Biochemist: A protein site that mixes exposed aromatic rings with charged side chains and flexible loops poses a chemical problem: a binder has to cover the greasy parts without leaving polar groups stripped of water and unpaired. How does a 92-residue minibinder manage that on this bacterial protein, which contains a superoxide dismutase copper/zinc binding domain?

The target sequence is: MYQFTPRLTFVRILDKNCPAAMAWVTGKGAYSELSGLVKFYRTPYEGVLVEAEIFGLPNISTQDSSDFYAMHIHQNGDCSGSFEKTGGHFNPSNTVHPEHAGDMVPLLGNQGYAWTAFYDKRFTIEDIIGKSVIIHSRRDDFTTQPAGDPGEKIGCGVIRREE

The starting binder is: MSEEELENYTYEEALQVIADFLNSPPGTEEEYRKGRRALKVIRAYMKSKGLKTLRVETDAPEPYEGGKIRRYELDFEMYEDGDVQASLRRIR

The two are predicted to dock like this:
């Protein structure tokens, strides 16, 4: 039986541990200010703790109408071009959106800044090495196939092993 | 520092900025800006030299837990469109 909730374990992991894998997510062109780190931490609970910290999201202006930005793991780690070579969402269990293992918690931008962390059992660190993290221009609607109607791909980073 | 000053990194300074950024948790938005600007310098360098890859080994303190010196590989790969991806990996 746990003496503490997993929360204290996760706080300590984020504060004290090296991530096992990480993607440096950057944008291009109109989104050249976008830069962030998505870190993947091992936990004692069989799942992965994910932390995303992103600057330069499009809602840096007070005139933006949407604060939510979809974030997904995509199959291929090729961020060339307009990110069109990243393929579909990482989906080892052959499900549909939003149940793909790569269908992550969306970002909430606050004047272009987002920070989020969540625990995820649907993949291992080993499963995702060499895949990509994609940030989209719009929210994930969690219903539209195949990707949640998330708009353009505006940021991309390849997931690399850190350990 | 101004944005223009951040864009004036030498090759060696840019390598160090990127290694520090990827090795340690950033504490400020300025650190993210520096990382992105340094990557532009490396991209320009690789393009000027016709390099598709660039690999540099460096020693740095292990982050998060007391600073043991570890050996890292800083790795840059250029795609067909000229964009560059950077990664850092501990190798010892």
């Amino acid at each position: 039986m746990y003496q503490f909730t997993p929360r204290l374990t996760f706080v300590r992991i984020l504060d004290k541990n090296c991530p096992a894998a990480m993607a440096w997510v950057t944008g291009k062109g109109a989104y050249s200010e976008l830069s962030g780190l998505v870190k993947f931490y091992r936990t004692p609970y069989e799942g992965v703790l994910v932390e995303a910290e992103i600057f330069g999201l499009p809602n840096i202006s007070t005139q933006d109408s949407s604060d939510f930005y979809a974030m997904h793991i995509h199959q291929n780690g090729d961020c060339s071009g307009s990110f069109e070579k990243t393929g579909g969402h990482f989906n080892p269990s052959n499900t549909v959106h939003p149940e793909h293992a790569g269908d992550m918690v969306p970002l909430l931008g606050n004047q272009g800044y987002a920070w989020t962390a969540f625990y995820d059992k649907r993949f291992t660190i080993e499963d995702i090495i060499g895949k990509s993290v994609i940030i989209h221009s719009r929210r994930d609607d969690f219903t539209t196939q195949p990707a949640g109607d998330p708009g353009e791909k505006i940021g991309c980073g390849v997931i690399r092993r850190e350990e | 520092m101004s944005e223009e000053e951040l864009e004036n990194y030498t090759y060696e300074e840019a390598l160090q900025v990127i290694a520090d950024f990827l090795n340690s948790p950033p504490g400020t938005e300025e650190e993210y800006r520096k990382g992105r600007r340094a990557l532009k310098v490396i991209r320009a360098y690789m393009k000027s030299k016709g390099l598709k890859t660039l690999r540099v080994e460096t020693d740095a303190p292990e982050p998060y837990e007391g600073g043991k010196i570890r050996r890292y590989e800083l790795d840059f790969e250029m795609y067909e469109d000229g964009d560059v991806q950077a990664s850092l990996r501990r190798i010892r």

Structural biologist: All the structures and outcomes here are predicted by a model, and none is measured. Each mutant of the binder is compared with the working design, meaning the best one so far.

Biochemist: What happens with G27L in a loop, E31A in the second helix and Y79D in the second strand?

Structural biologist: The modelled interface improves, and this mutant becomes the working design. Binder positions 27 and 31 have no persistent target contact before or after. Asp79 keeps the tyrosine's contact with target Ser80 but gives up Asp78 and Cys79. Elsewhere, binder Glu80 meets target Ser80, and binder Arg90 gains a backbone hydrogen bond with target Glu162. No single mutation clearly explains the gain.

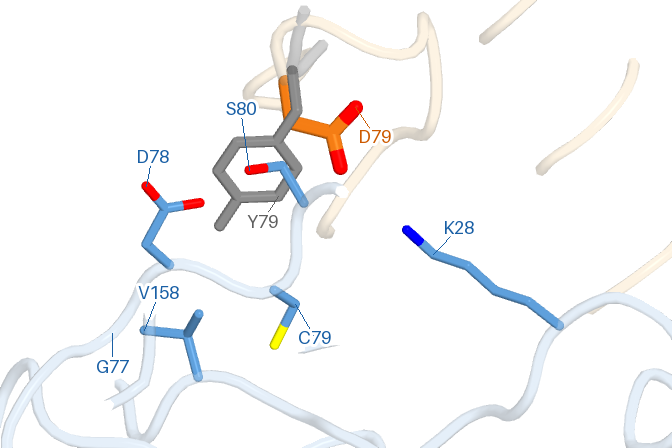
Y79D near target Asp78, Cys79 and Ser80, with the old side chain gray, the new one orange and target residues blue. Throughout, dashed lines are the polar contacts of just the one model drawn; only those that persist from model to model count as bonds in the text.

Biochemist: How about E80S in a loop, with Q85L in the third strand?

Structural biologist: Computed binding goes down, so neither is kept. Serine still hydrogen-bonds to target Ser80 but loses the glutamate's salt bridge to target Lys85. Leucine still lies against target Val158, yet its hydrocarbon side chain cannot replace the glutamine's hydrogen bond to that backbone. Either polar loss could be responsible.

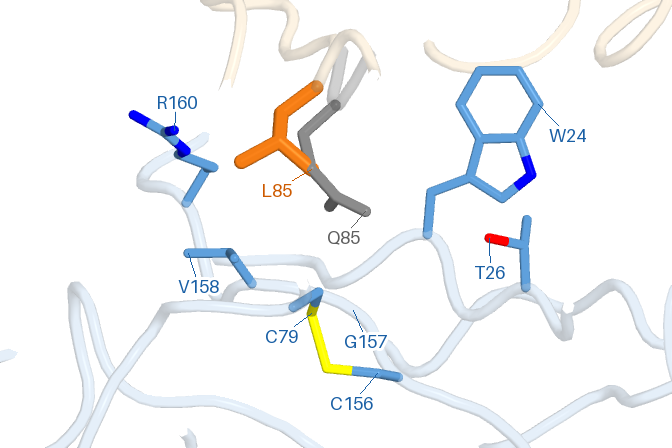
Q85L beside target Val158 and Arg160.

Biochemist: And Y32V and G35A, both in the second helix, with D79W?

Structural biologist: That combination is computed to be favorable, and all three carry forward. Val32 retains target Ser35 and Phe55 while giving up the tyrosine's contacts with Gly36, Leu37 and Glu53, including a hydrogen bond. Binder Leu27 now settles against target Leu37, Glu53 and Phe55, perhaps because the smaller valine leaves room. Ala35 rests a methyl on target Trp24, which glycine only grazed, and Trp79 extends beyond target Ser80 to Asp78 and Val158. Better nonpolar coverage is a plausible shared reason.

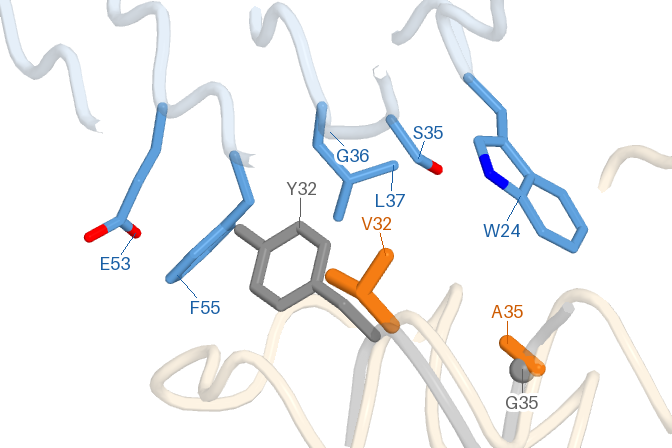
Y32V and G35A with target Trp24, Ser35, Leu37, Glu53 and Phe55.

Biochemist: What about L22M in the first helix and D81H in a loop?

Structural biologist: The modelled interface deteriorates sharply. Methionine keeps the leucine's contact with target Trp24 and also reaches target Met22. Histidine, however, forfeits the aspartate's salt bridge to target Lys28, its contact with Ser80 and its hydrogen bond to the Gly81 backbone. Binder Trp79 also leaves target Val158. Losing the acid seems the likelier cause.

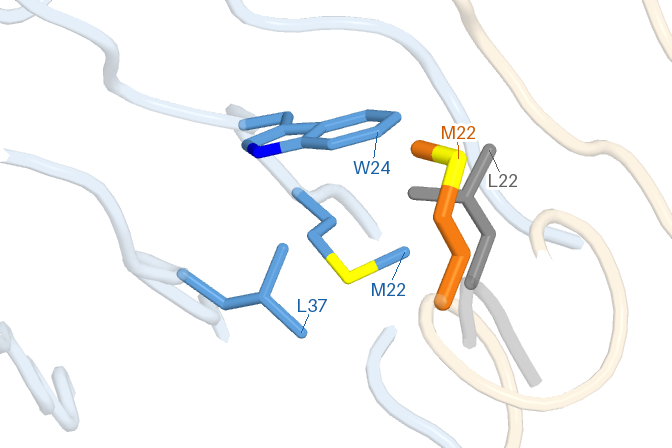
L22M beside target Met22, Trp24 and Leu37.

Biochemist: Suppose V32Y and W79D are combined with L88P in the third strand?

Structural biologist: Computed binding drops a long way. Tyr32 regains its hydrogen bond to target Glu53, but binder Leu27 loses target Leu37, Glu53 and Phe55, which suggests the two compete for space. Asp79 retains only target Ser80. Pro88 meets target Glu162 more closely than leucine does, though proline lacks a backbone NH and may disturb the strand.

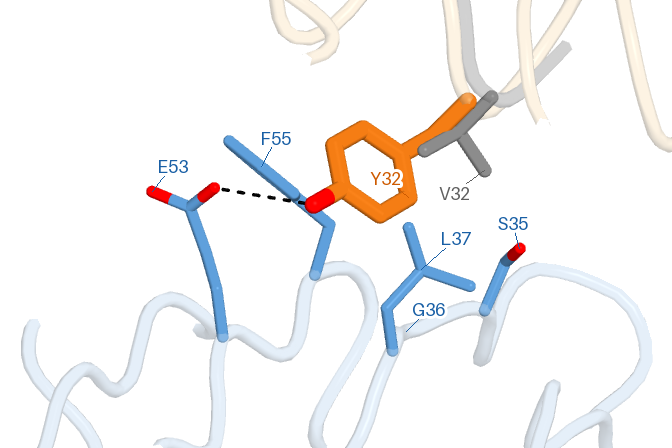
V32Y against target Ser35, Gly36, Glu53 and Phe55.

Biochemist: What do A35S and, in the second strand, E77N do?

Structural biologist: Computed binding is essentially unchanged, and the working design stays. Serine sits on target Trp24 as alanine does. Asparagine drops the salt bridge to target Arg160, so that ion pair appears dispensable here.

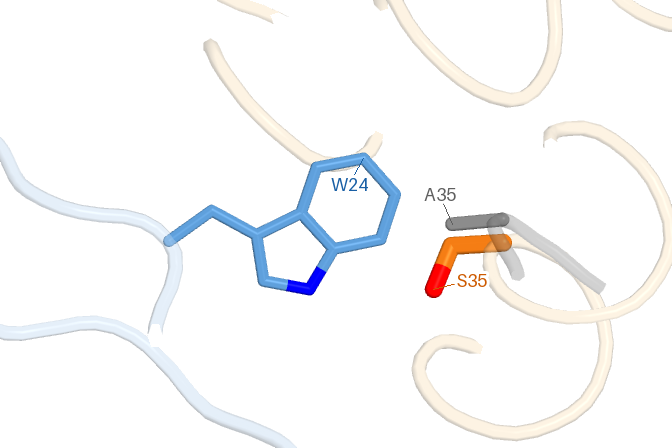
A35S next to target Trp24.

Biochemist: And L27I and E80H, with R36F in the second helix?

Structural biologist: They are computed to be strongly unfavorable. Binder Arg36 normally lies on target Thr26 and Ser35 and hydrogen-bonds to the backbones of Gly27, Ser32 and Leu34. Phenylalanine has no side-chain donors and only brushes target Trp24 and Ser32. Meanwhile, Ile27 loses target Glu53, and His80 loses the salt bridge to target Lys85.

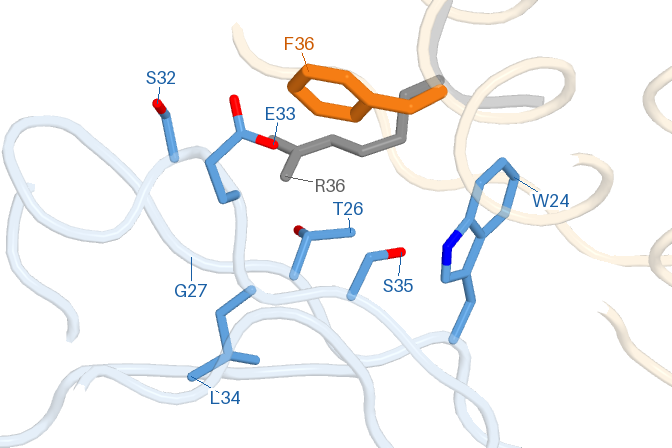
R36F near target Trp24, Thr26, Gly27, Ser32, Leu34 and Ser35.

Biochemist: How do A35I and Q85S fare?

Structural biologist: The modelled interface deteriorates badly, and no reliable pose emerges, so the new contacts are unknown. Branched isoleucine may be too bulky where alanine meets target Trp24, and serine may be too short to reach target Val158 as glutamine does.

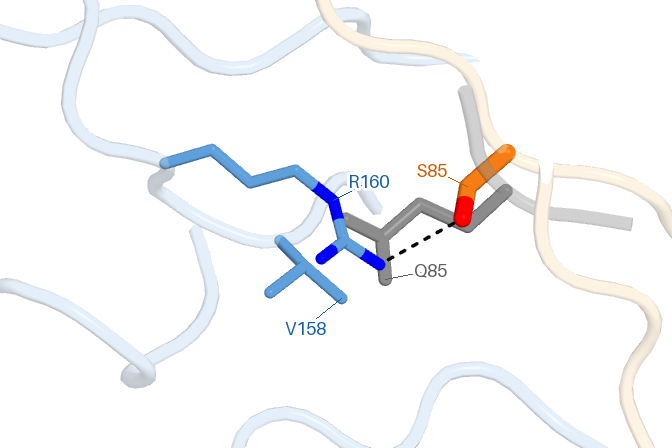
Q85S with target Val158 and Arg160.

Biochemist: What about I18F in the first helix, with R89H and R90K in the third strand?

Structural biologist: Computed binding falls steeply, again without a trustworthy pose. Beforehand, binder Ile18 only skims target Trp24, and Arg89 skims target Arg161 through Glu163. Arg90 bonds to target Glu162 through its backbone, which lysine could also do. These contacts don't explain the fall.

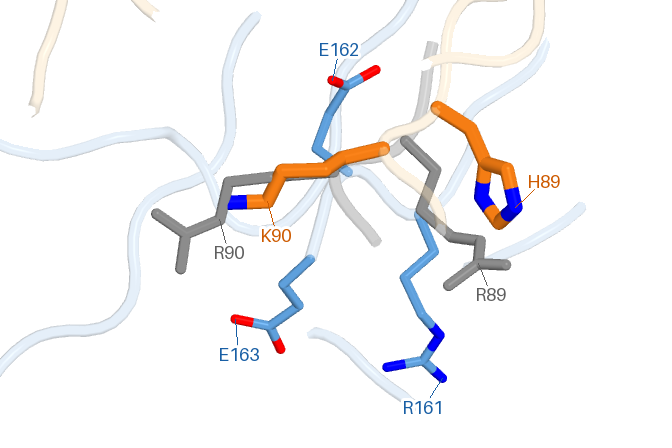
R89H and R90K beside target Arg161, Glu162 and Glu163.

Biochemist: And the conservative set R36K, E80D and L88I?

Structural biologist: It is computed to be unfavorable. Of the arginine's target contacts, lysine keeps only the hydrogen bond to the Ser32 backbone, suggesting that charge cannot replace the guanidinium's spread of donors. The shorter Asp80 no longer reaches target Lys85. Ile88 gains contact with target Glu162, but binder Val32 loses target Ser35.

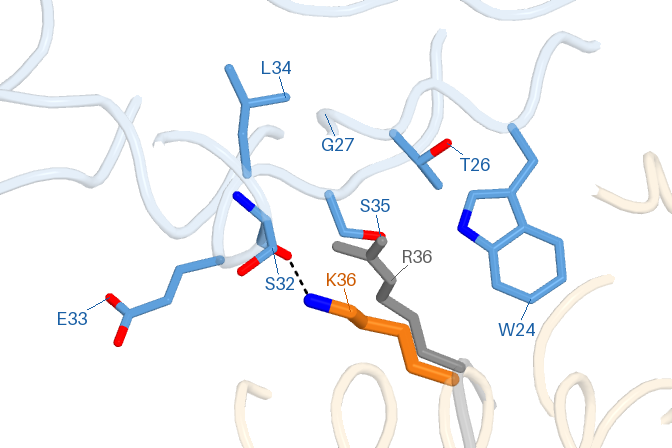
R36K with target Thr26, Gly27, Ser32, Leu34 and Ser35.

Biochemist: What follows from R36Q, L88E and R89N?

Structural biologist: There is a large decline in computed binding. Gln36 retains target Ser32 and Ser35 but misses the rest of the arginine's network. Glu88 brings a negative charge close to target Glu162, and Asn89 only grazes target Arg161. Binder Arg90 loses its backbone bond to that glutamate, possibly through the repulsion, and binder Leu22 leaves target Trp24.

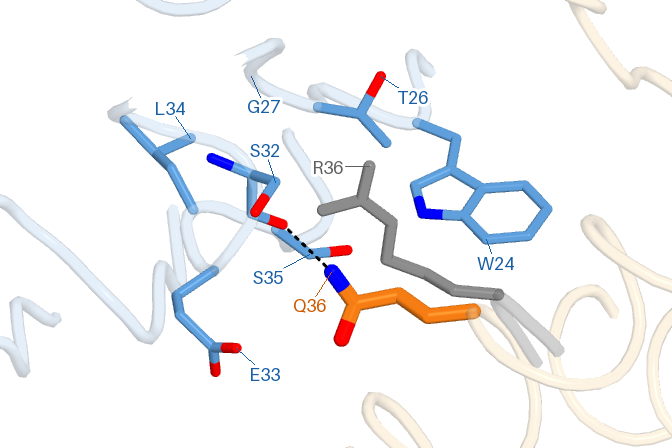
R36Q near target Thr26, Gly27, Ser32, Leu34 and Ser35.

Biochemist: How about E29Q in the second helix, E62N in a loop, and W79D?

Structural biologist: The modelled interface deteriorates. Gln29 lies on target Phe55 just as glutamate does, and position 62 stays clear of the target. Asp79 surrenders the indole's contacts with target Asp78 and Val158, the most apparent cause, and binder Arg90 again loses its backbone bond. A new salt bridge from binder Arg33 to target Glu33 does not make up the difference.

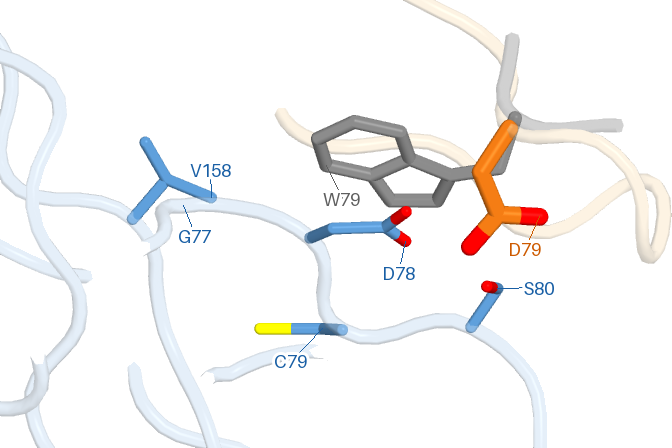
W79D beside target Asp78, Ser80 and Val158.

Biochemist: And F21S in the first helix, with E29D and R89M?

Structural biologist: Computed binding goes down heavily, and the binder cannot be placed with confidence. Binder Phe21 normally spans target Trp24 and Leu37, a greasy surface that serine would probably leave uncovered. Shortening Glu29 on target Phe55 or replacing the lightly engaged Arg89 may also contribute.

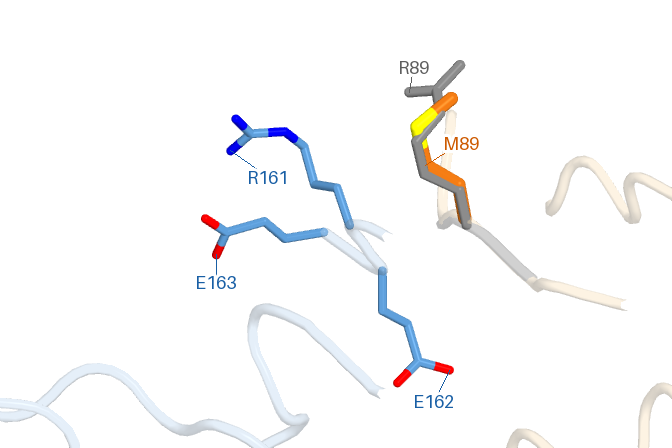
R89M, with the mutant laid onto the earlier design's pose, near target Arg161, Glu162 and Glu163.

Biochemist: What do L22A and E77S give?

Structural biologist: The pair is computed to be very unfavorable, with no dependable pose. Since the salt bridge from binder Glu77 to target Arg160 seems expendable in the E77N mutant, suspicion falls on trimming the leucine that lies against target Trp24.

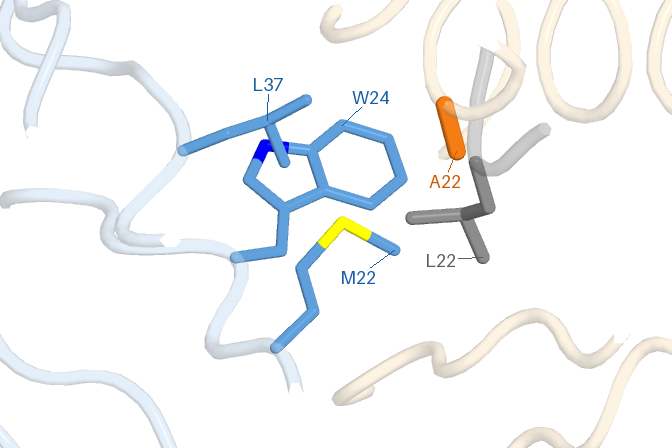
L22A with target Met22, Trp24 and Leu37.

Biochemist: And D81S with R89A?

Structural biologist: The modelled interface deteriorates severely, leaving the pose uncertain. Serine cannot reproduce the aspartate's ion pair with target Lys28, which echoes the D81H mutant. But every mutant replacing binder Arg89 also does badly in the predictions, despite its faint contacts, so the cause remains unresolved.

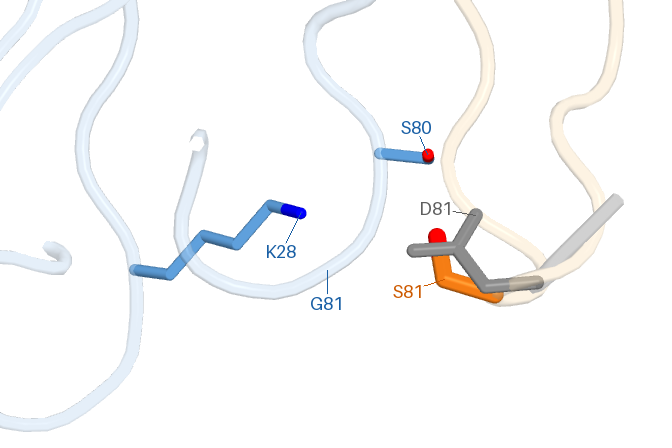
D81S near target Lys28, Ser80 and Gly81.

Biochemist: What about Q85Y and S87W, both in the third strand?

Structural biologist: Computed binding goes up, making this the working design. Tyr85 keeps the glutamine's contact with target Val158 and adds packing and a hydrogen bond to Arg160. Trp87 lies against that arginine in place of serine. Aromatic faces suit a flat, cationic guanidinium, which may explain the gain. Binder Arg36 also reaches target Trp24, and binder Arg90 reaches target Cys18.

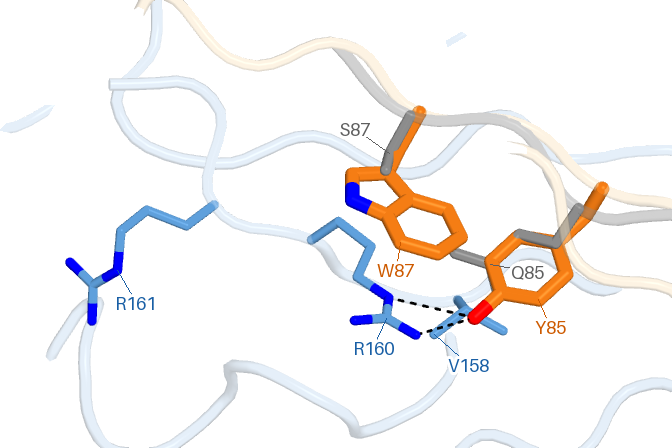
Q85Y and S87W with target Val158, Arg160 and Arg161.

Biochemist: And P25R in a loop, P61K in the first strand, and Y85Q?

Structural biologist: The modelled interface holds about level, so they are not adopted. Unlike proline, Arg25 hydrogen-bonds to the backbones of target Leu14 and Asn17, though it sits near the like-charged Lys39. Position 61 remains off the interface. Gln85 trades target Arg160 for Cys79 and a hydrogen bond to the Val158 backbone. Either the gains offset the losses or the tyrosine matters little alongside Trp87.

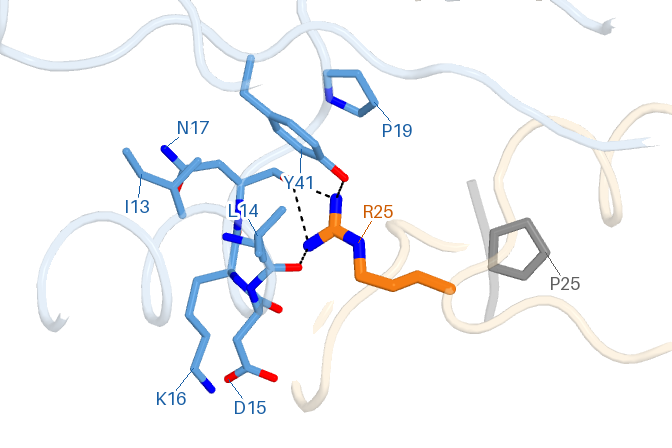
P25R near target Leu14, Asn17 and Pro19.

Biochemist: What about P63A in a loop, with L88I?

Structural biologist: Computed binding shows no real change, and the working design stands. Position 63 has no lasting target contact either way. Ile88 fits more closely against target Glu162, while binder Ser24 loses target Pro19 and Lys39. This tolerance suggests that the earlier mutant containing L88I suffers from R36K or E80D instead.

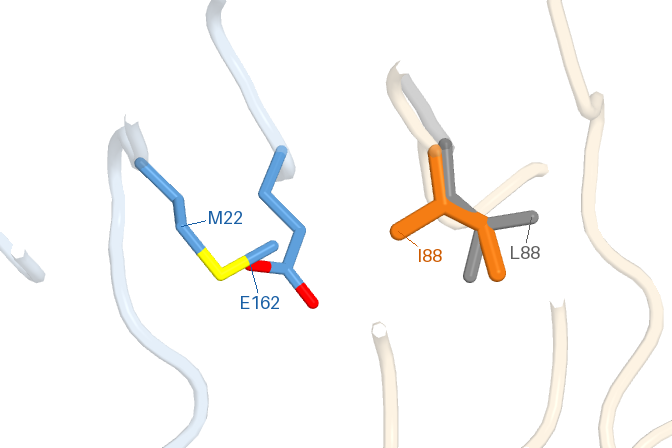
L88I with target Met22 and Glu162.

Biochemist: Which design comes out best overall?

Structural biologist: The one carrying G27L, E31A, Y32V, G35A, Y79W, Q85Y and S87W. Its computed binding is far above that of the start, and its interface is predicted with confidence.

Its sequence is: MSEEELENYTYEEALQVIADFLNSPPLTEEAVRKARRALKVIRAYMKSKGLKTLRVETDAPEPYEGGKIRRYELDFEMWEDGDVYAWLRRIR

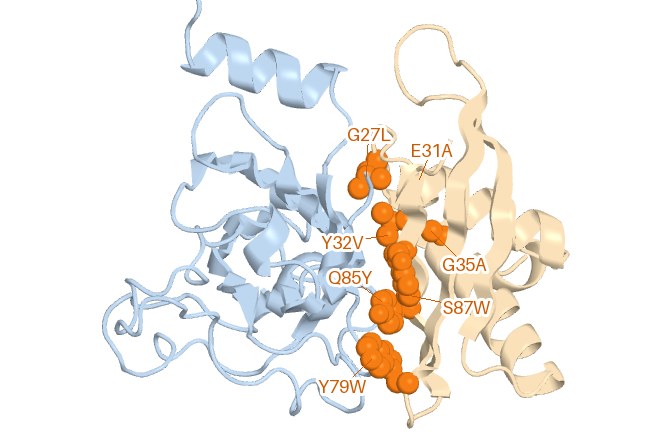
The whole final complex, with the target pale blue, the binder pale orange and side chains that differ from the start as orange spheres.

Biochemist: So what does this target want from a binder?

Structural biologist: With the caution that the mutations come in groups, the predictions favor nonpolar cover over target Trp24, Leu37 and Phe55. That comes from binder Phe21, Leu22, Leu27 and Leu39, with a compact valine at 32 and a small residue at 35. They favor tryptophan at binder position 79 reaching target Val158, and aromatics at 85 and 87 against target Arg160, though glutamine can serve at 85.

For polar anchors, they favor binder Arg36 bonding to the target backbone, Asp81 paired with target Lys28, and Glu80 within reach of target Lys85. Binder Arg89 is safest left alone, and the backbone bond from Arg90 to target Glu162 is worth preserving. They argue against shrinking binder residues 21 and 22, adding bulk at 32 or 35, and placing proline or an acid at 88.